# Substitutions in a nanobody against a flavin reductase-like protein

A lone cysteine, set in a helix near loops and strands, marks the site studied here on a flavin reductase-like domain-containing protein from Actinomycetes. The binder is a 124-residue nanobody. All structures and outcomes below are computed, and none comes from an experiment.

Target sequence: MDLRQQGKQQERRREIERERGTGGAVSGAAFTEAMSRLVSGVAVVSARRGDGRPSGLLVSSVCSYSAAPPSVLVALARTSRTCREITAGPDAYFGVHLLARSHAALAKTFAGSSRDKFADVLWDWDGTVPRLSGVPVYAKCRAGAVLPHGDHVIVVGEVVGCAVAEDDPLVYFRRRLDWSLGG

Starting nanobody: QVQLQESGGGLVQAGGSLRLSCAASEHTDNIAIAGWFRQAPGKEREFVAAIQWIYGNTYYADSVKGRFTISRDNAKRTQYLQMSSLKPEDTAVYYCAASRIFRSFSTESAYDYWGQGTQVTVSS

Predicted structure:
Amino acid sequence: MDLRQQGKQQERRREIERERGTGGAVSGAAFTEAMSRLVSGVAVVSARRGDGRPSGLLVSSVCSYSAAPPSVLVALARTSRTCREITAGPDAYFGVHLLARSHAALAKTFAGSSRDKFADVLWDWDGTVPRLSGVPVYAKCRAGAVLPHGDHVIVVGEVVGCAVAEDDPLVYFRRRLDWSLGG
Amino acid sequence: QVQLQESGGGLVQAGGSLRLSCAASEHTDNIAIAGWFRQAPGKEREFVAAIQWIYGNTYYADSVKGRFTISRDNAKRTQYLQMSSLKPEDTAVYYCAASRIFRSFSTESAYDYWGQGTQVTVSS
Repeated sequence: MDLRQQGKQQERRREIERERGTGGAVSGAAFTEAMSRLVSGVAVVSARRGDGRPSGLLVSSVCSYSAAPPSVLVALARTSRTCREITAGPDAYFGVHLLARSHAALAKTFAGSSRDKFADVLWDWDGTVPRLSGVPVYAKCRAGAVLPHGDHVIVVGEVVGCAVAEDDPLVYFRRRLDWSLGG
Repeated sequence: QVQLQESGGGLVQAGGSLRLSCAASEHTDNIAIAGWFRQAPGKEREFVAAIQWIYGNTYYADSVKGRFTISRDNAKRTQYLQMSSLKPEDTAVYYCAASRIFRSFSTESAYDYWGQGTQVTVSS
């Protein structure tokens, strides 16, 4: 019997079990702490409501998905109006806006619960998509596959147009937005 | 594996009504879309109705719009097709279907789980 191999297996098992909550799943607190350590950008996802008004929400869950066709993946809370609007039918369009460091206040607006998040922001319609002015990256997306899981919905968006400008990104880390990148 | 079982088919006179049910064999907490297709003898299977599971949006083929209503009961893991003002051309085998991914409501290949079918016969 190799005691070193047994010891490594026991330590690995104990490490896996240290942060478990009730019912065998990892605790919400442990999960949230772990995920707060994932450095990410932040984005505003925008869509048109059924009443013709704009909607939008702040996310840190946008990533590149496929290159052929060009596509992104975004995860949205099931309870958000924006998620409902972009998953309503097969040809829903939405905007993805990667935010710059100078947009910390804009991010707080779209993370909040204001009745009209668009009242004090500069934006215009790009077809049916509300497009925010002054962001370094804008992608117009057509909703494709929709996959619900738990309290969120994954949406694959085919990028049908995009615009890029140079700017320092808004960085999200440890639940803070006041970071800056060197260089 | 999710298994789907239809019930409620049968013989009905033109102008009548019939309610189909489709129960899932296990939890369906991540179903994105559920629907019904039908196939008449000698014809291709065609879309009838679908419901987006989480928000309840509904979709109908033009031939049944206004006469058929799709609904679901999440707690019972069951979807329903209420058929009214039935016509002889509604005679078909009706299949329930579902998918964990919503990418199309009317395309057969977008659905991963299928029932065995239930016969609906509308006599004139």

Numbering runs sequentially along each chain, without an antibody scheme. Each step alters the nanobody's binding loops (CDRs) and is compared with the parent sequence, the best design up to that point.

## Step 1: Phe102Gly

Binder Phe102, in CDR3, forms a backbone-to-backbone hydrogen bond with target Val146. The likely effect of Phe102Gly is that predicted binding gets weaker, so the parent sequence stays.

The backbone bond survives, and binder Gln52 gains a hydrogen bond to target Thr87. Glycine's flexibility may make the loop costlier to hold in place.

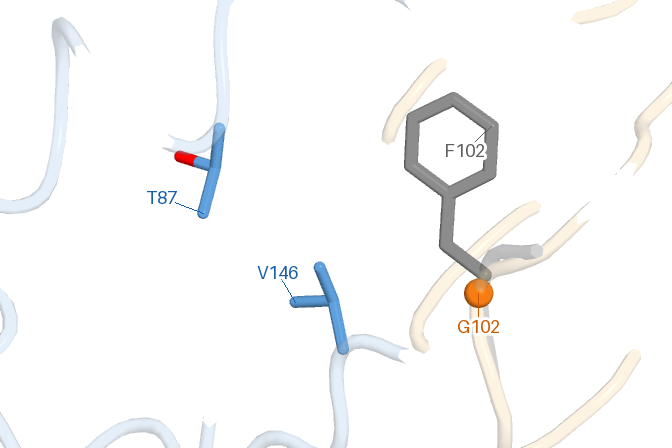
Phe102Gly beside target Thr87 and Val146, with the old side chain in gray, the new residue in orange and target residues in blue. The close-ups each come from a single predicted structure, whose polar contacts are dashed; the discussion ignores those that don't recur across predictions.

## Step 2: Phe102Val

Valine now replaces the same phenylalanine opposite target Val146. Assuming the binder acquires Phe102Val, the complex is expected to be less stable, and the substitution is dropped.

Valine keeps the backbone bond and adds packing against Val146, so the contacts do not explain the decline.

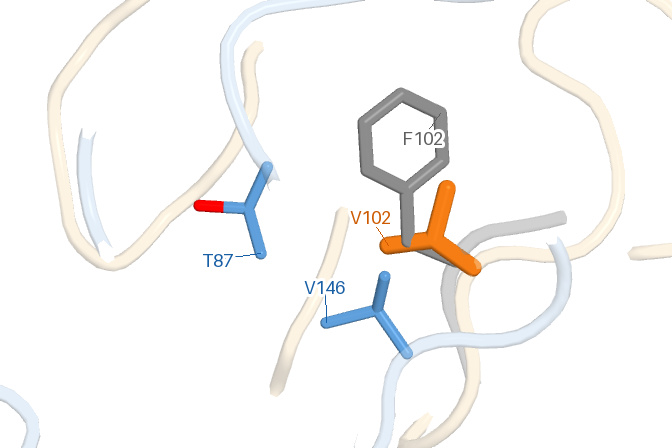
Phe102Val with target Thr87 and Val146.

## Step 3: Asn30Lys + Tyr59Pro + Phe102Leu

Binder Asn30 (CDR1) hydrogen-bonds to target His149, Tyr59 (CDR2) to the target's Ala88 backbone, and Phe102 to its Val146 backbone. Summary of the prediction for this trio: a setback, not carried forward.

Lys30 only grazes His149 and Pro59 loses steady contact. Leu102 keeps the backbone bond, while binder Phe105 gains contact with target Gly89. The lost hydrogen bonds may matter, but no substitution can be singled out.

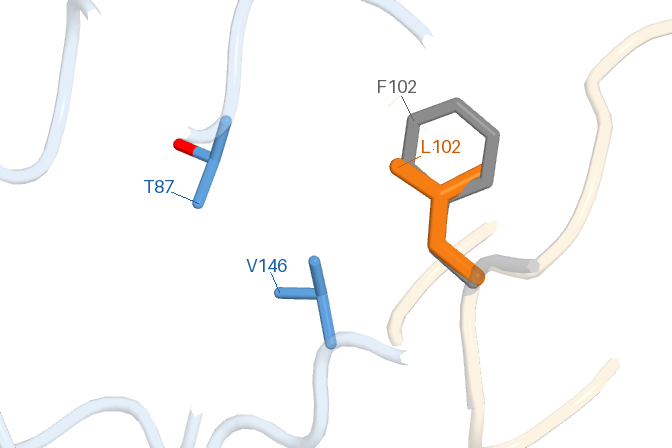
Phe102Leu with target Thr87 and Val146.

## Step 4: Phe102Arg

Arginine replaces binder Phe102, whose contact is the backbone bond to target Val146. As a variant of the parent sequence, Phe102Arg is a stronger predicted binder, and it becomes the new parent.

Arg102 retains that bond, packs against Val146 and hydrogen-bonds to the backbone of target Thr87, against which binder Gln52 now also packs. Since valine packs against Val146 without benefit, the likelier advantage is arginine's long reach to a backbone carbonyl.

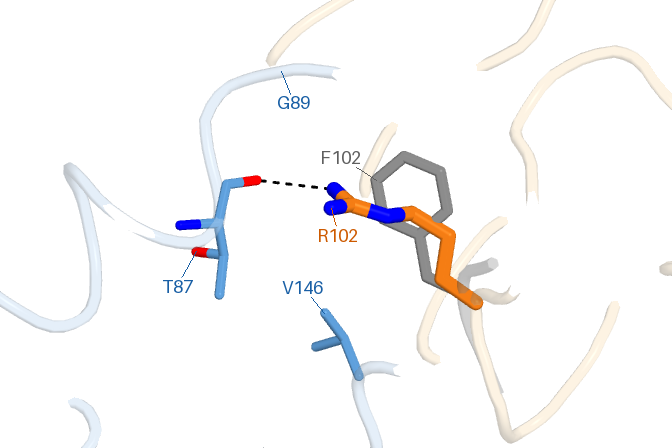
Phe102Arg with target Thr87, Gly89 and Val146.

## Step 5: Ile54Val

Binder Ile54, in CDR2, rests against target Arg78 and Pro148. Carrying Ile54Val, the binder forms a modelled interaction weaker than that of the parent sequence, so isoleucine stays.

Valine touches the same residues but, being one carbon smaller, probably fills the space between them less well.

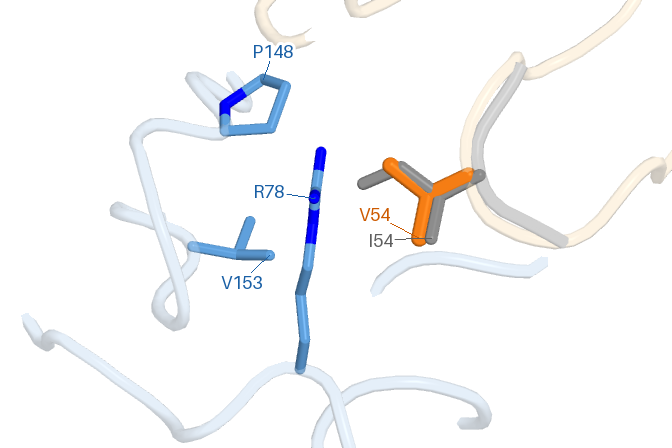
Ile54Val with target Arg78, Pro148 and Val153.

## Step 6: Tyr55Gly

Binder Tyr55, in CDR2, hydrogen-bonds to the target's Arg78 backbone and lies against its helix at Cys83 and Arg84. As far as predicted binding goes, Tyr55Gly is severely detrimental, and it is discarded.

No reliable bound arrangement emerges. Glycine removes both ring and hydroxyl, which plausibly deprives the loop of an anchor.

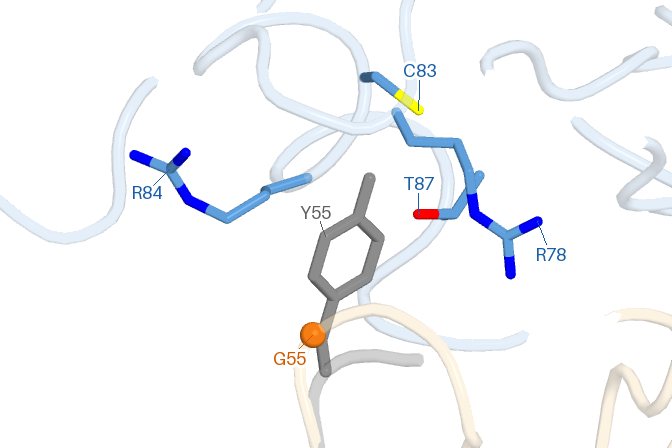
Tyr55Gly with target Arg78, Cys83, Arg84 and Thr87.

## Step 7: Arg100His

Binder Arg100, in CDR3, only brushes target Val146, Leu147 and Pro148. Arg100His is predicted to make binding neither appreciably stronger nor weaker, and the parent sequence is retained.

Histidine makes the same faint contacts, suggesting that neither side chain contributes much directly.

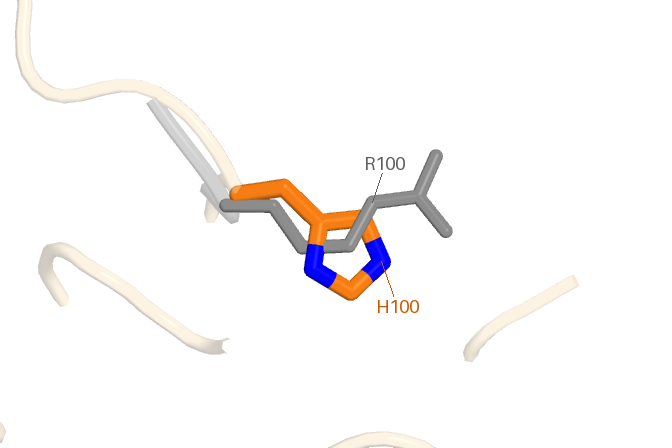
Arg100His, with no target residue near enough to draw.

## Step 8: Ile54Val + Arg103Leu + Phe105Leu

Binder Ile54 contacts target Arg78 and Pro148. In CDR3, Arg103 skims target Ala145 and Phe105 rests on target Pro90. With all three substitutions, the complex is expected to be about as stable as before, and the set is not adopted.

Val54 and Leu105 keep their partners, while Leu103 settles against Ala145. New hydrogen bonds join the binder's Asp29 backbone to target Arg78, and binder Arg102 to the target's Gly89 backbone. Because Ile54Val alone is unfavorable, one or both leucines may be compensating.

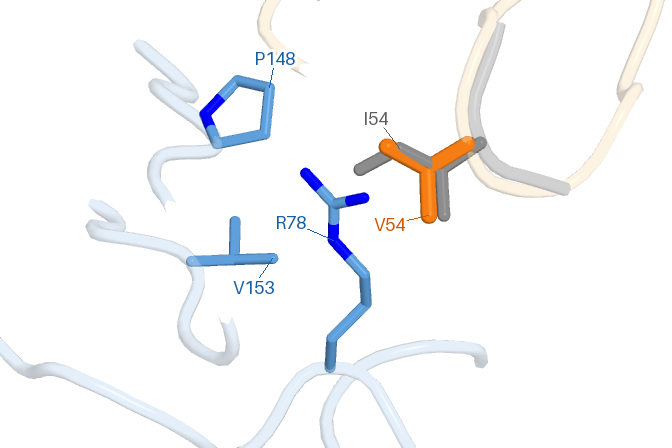
Ile54Val, from this combination, with target Arg78, Pro148 and Val153.

## Step 9: Arg100His + Ile101Val + Asp112Glu

Within CDR3, Arg100 grazes the target strand from Val146 to Pro148, Ile101 packs against target Leu147, and Asp112 has no lasting target contact. Summary of the prediction: an improvement, and all three substitutions enter the parent sequence.

Contacts at these positions are unchanged and leave the gain unexplained. Arg100His alone is neutral, which points toward the other two substitutions or a joint effect.

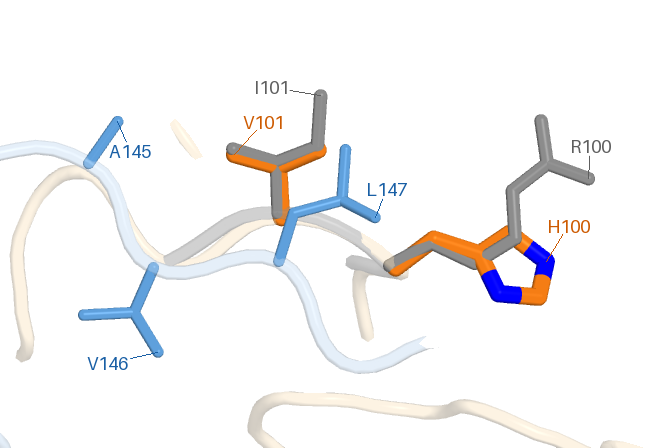
Ile101Val and Arg100His with target Ala145, Val146 and Leu147.

## Step 10: Gln52Leu + Ile54Leu + Tyr55Met

In CDR2, Gln52 packs against target Thr87 and hydrogen-bonds to its backbone and side chain. Ile54 meets target Arg78 and Pro148, and Tyr55 meets target Arg78, Cys83 and Arg84. As a variant of the parent sequence, this combination is a far weaker predicted binder and is rejected.

The binder cannot be placed with confidence. Losing the polar groups of glutamine and tyrosine is a plausible cause, though altered packing could also contribute.

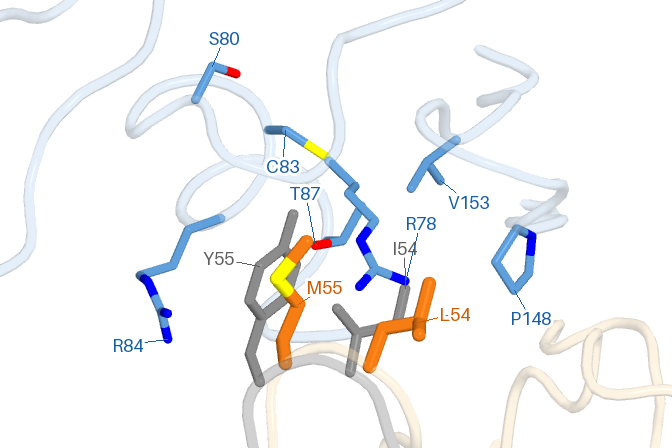
Tyr55Met and Ile54Leu with target residues including Arg78, Cys83, Arg84 and Pro148.

## Step 11: Asn30Trp + Tyr55Phe + Arg102Ile

Binder Asn30 now lies against target Pro148 and His149. Asn30, Tyr55 and Arg102 hydrogen-bond to the target backbone at Gly150, Arg78 and Thr87, respectively. Carrying these substitutions, the binder forms a much weaker computed interaction, so the parent sequence stands.

Those bonds all vanish, and Trp30 finds no stable partner. Phe55 still meets the helix, and Ile102 still holds target Val146. Binder Gln52 and Val101 also lose their packing. Nonpolar contact seems a poor replacement for the hydrogen bonds, although the individual costs are unresolved.

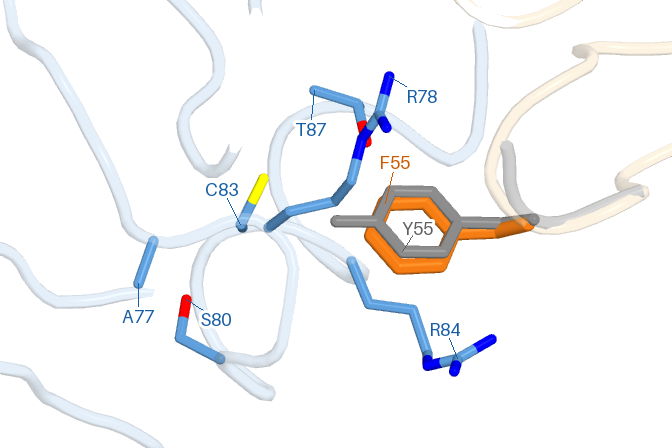
Tyr55Phe with target residues including Arg78, Cys83 and Arg84.

## Step 12: Tyr55Arg

Arginine replaces binder Tyr55, which spans the target's Arg78 backbone, Cys83 and Arg84. For predicted binding, Tyr55Arg is highly detrimental, and tyrosine stays.

No trustworthy bound structure results. A flexible cation probably cannot reproduce the ring's packing, and the target's nearby arginines may repel it.

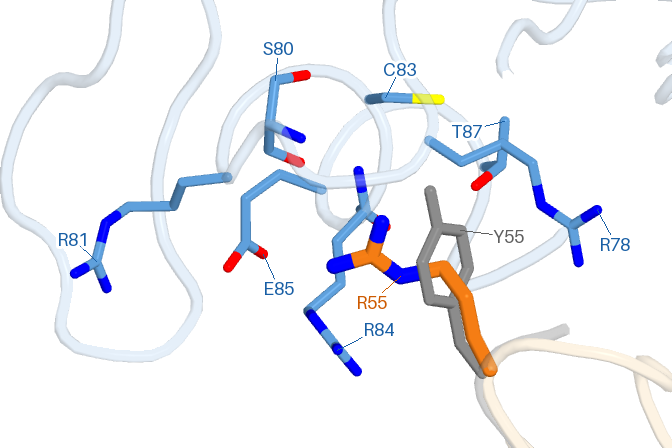
Tyr55Arg laid onto the parent's pose, with target residues including Arg78, Arg81, Cys83 and Arg84.

## Step 13: Val101Leu

Binder Val101 sits against target Leu147. The likely effect of Val101Leu is weaker modelled binding, so valine is kept.

Leucine still touches Leu147, and the binder's Asp29 backbone gains a hydrogen bond to target Arg78, so the contacts offer no clear cause. Valine and isoleucine both branch next to the backbone, which may suit an extended segment beside the target strand.

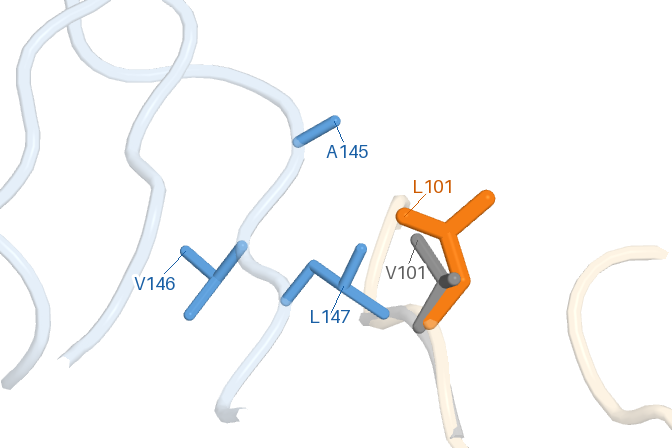
Val101Leu with target Ala145, Val146 and Leu147.

## Step 14: Asn57Phe + Arg102Tyr + Phe105Ser

Binder Asn57 (CDR2) touches target Ala88, Arg102 links target Thr87 and Val146, and Phe105 covers target Gly89 and Pro90. Assuming the binder acquires this set, the complex is expected to be far less stable. The parent sequence is unchanged.

Phe57 packs against target Arg84, Thr87 and Ala88, and binder Asp29, Ile54 and Val101 gain contacts. However, Tyr102 holds only Val146, Ser105 disengages, and binder Gln52 loses its packing on Thr87. Together, the losses apparently outweigh the additions.

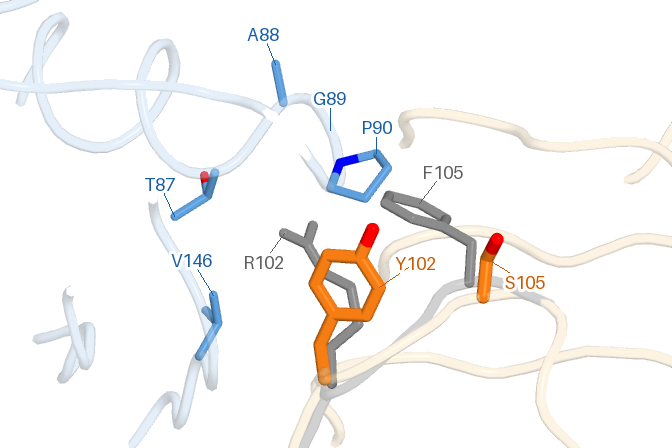
Arg102Tyr and Phe105Ser with target Thr87, Ala88, Gly89, Pro90 and Val146.

## Step 15: Ile54Asp

Aspartate replaces binder Ile54, which nestles against target Arg78 and Pro148. Summary for Ile54Asp: a large predicted setback, not carried forward.

Asp54 forms a salt bridge with Arg78, and the binder's Asp29 backbone also bonds to that arginine, but the packing is gone. A salt bridge probably cannot repay both the lost nonpolar contact and the cost of stripping water from a carboxylate.

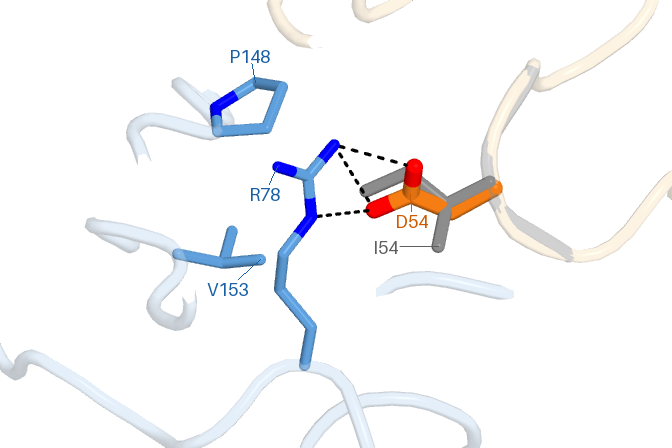
Ile54Asp with target Arg78, Pro148 and Val153.

## Step 16: Tyr55Thr

Threonine replaces binder Tyr55, the link between the target's Arg78 backbone and its helix. Relative to the parent sequence, Tyr55Thr is a much weaker predicted binder and is set aside.

Its placement on the target is uncertain. Threonine has a hydroxyl but presumably lacks the ring's reach and surface, consistent with the other replacements here.

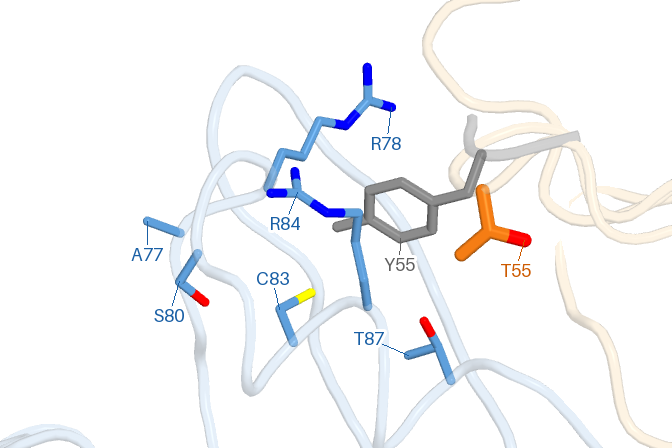
Tyr55Thr with target residues including Arg78, Cys83 and Arg84.

## Step 17: Ala32Tyr + Asn57Met + Arg102Met

Binder Ala32 (CDR1) touches target Pro148, Asn57 touches target Ala88, and Arg102 bonds to target Thr87 and Val146. Carrying all three substitutions, the binder is predicted to interact far more weakly, and the parent sequence is kept.

No dependable complex is obtained. Tyrosine may crowd Pro148, and methionine cannot supply arginine's side-chain hydrogen bond, but neither effect is isolated.

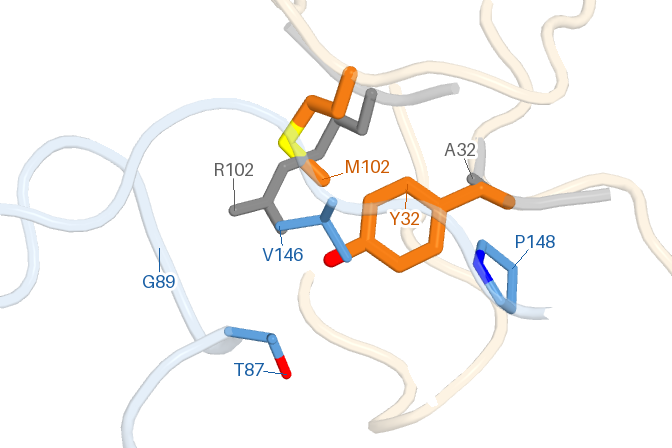
Arg102Met and Ala32Tyr laid onto the parent's pose, with target Thr87, Gly89, Val146 and Pro148.

## What the predictions favor

The best design comes from step 9 and carries Arg100His + Ile101Val + Phe102Arg + Asp112Glu. Its predicted binding is far better than the starting nanobody's, and its interface is modelled with confidence.

Final nanobody: QVQLQESGGGLVQAGGSLRLSCAASEHTDNIAIAGWFRQAPGKEREFVAAIQWIYGNTYYADSVKGRFTISRDNAKRTQYLQMSSLKPEDTAVYYCAASHVRRSFSTESAYEYWGQGTQVTVSS

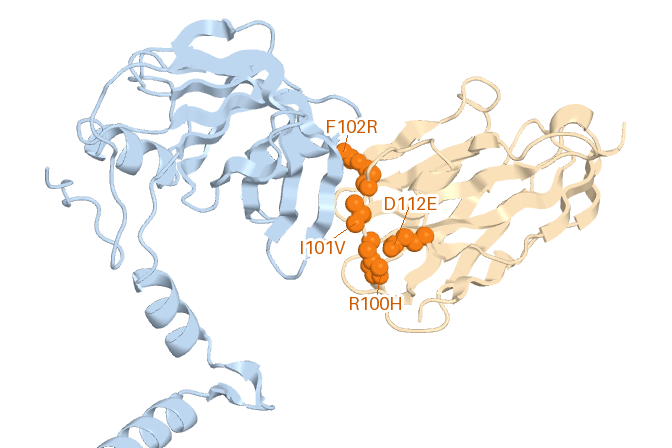
The final complex, with the target pale blue, the binder pale orange and side chains that differ from the start as orange spheres.

The predictions favor a binder that combines hydrogen bonds to the target's backbone with close nonpolar packing. In CDR2, that means tyrosine at 55, reaching the target's Arg78 backbone while lying against its Cys83 and Arg84, and a hydrophobic isoleucine at 54 against target Arg78 and Pro148. In CDR3, it means a long hydrogen-bond donor, arginine, at 102 to link target Val146 and Thr87, and valine rather than leucine at 101.

Binder Asn30 and Gln52 add polar contacts, while Ala32, Asn57 and Phe105 add packing. These positions are varied only in combinations, so their preferences are less certain. Position 100 accepts arginine or histidine.

The predictions argue against replacing binder Tyr55, shrinking Ile54 or making it acidic, and trading hydrogen-bonding side chains for nonpolar bulk. An added contact, even a salt bridge, need not make up for the one it displaces.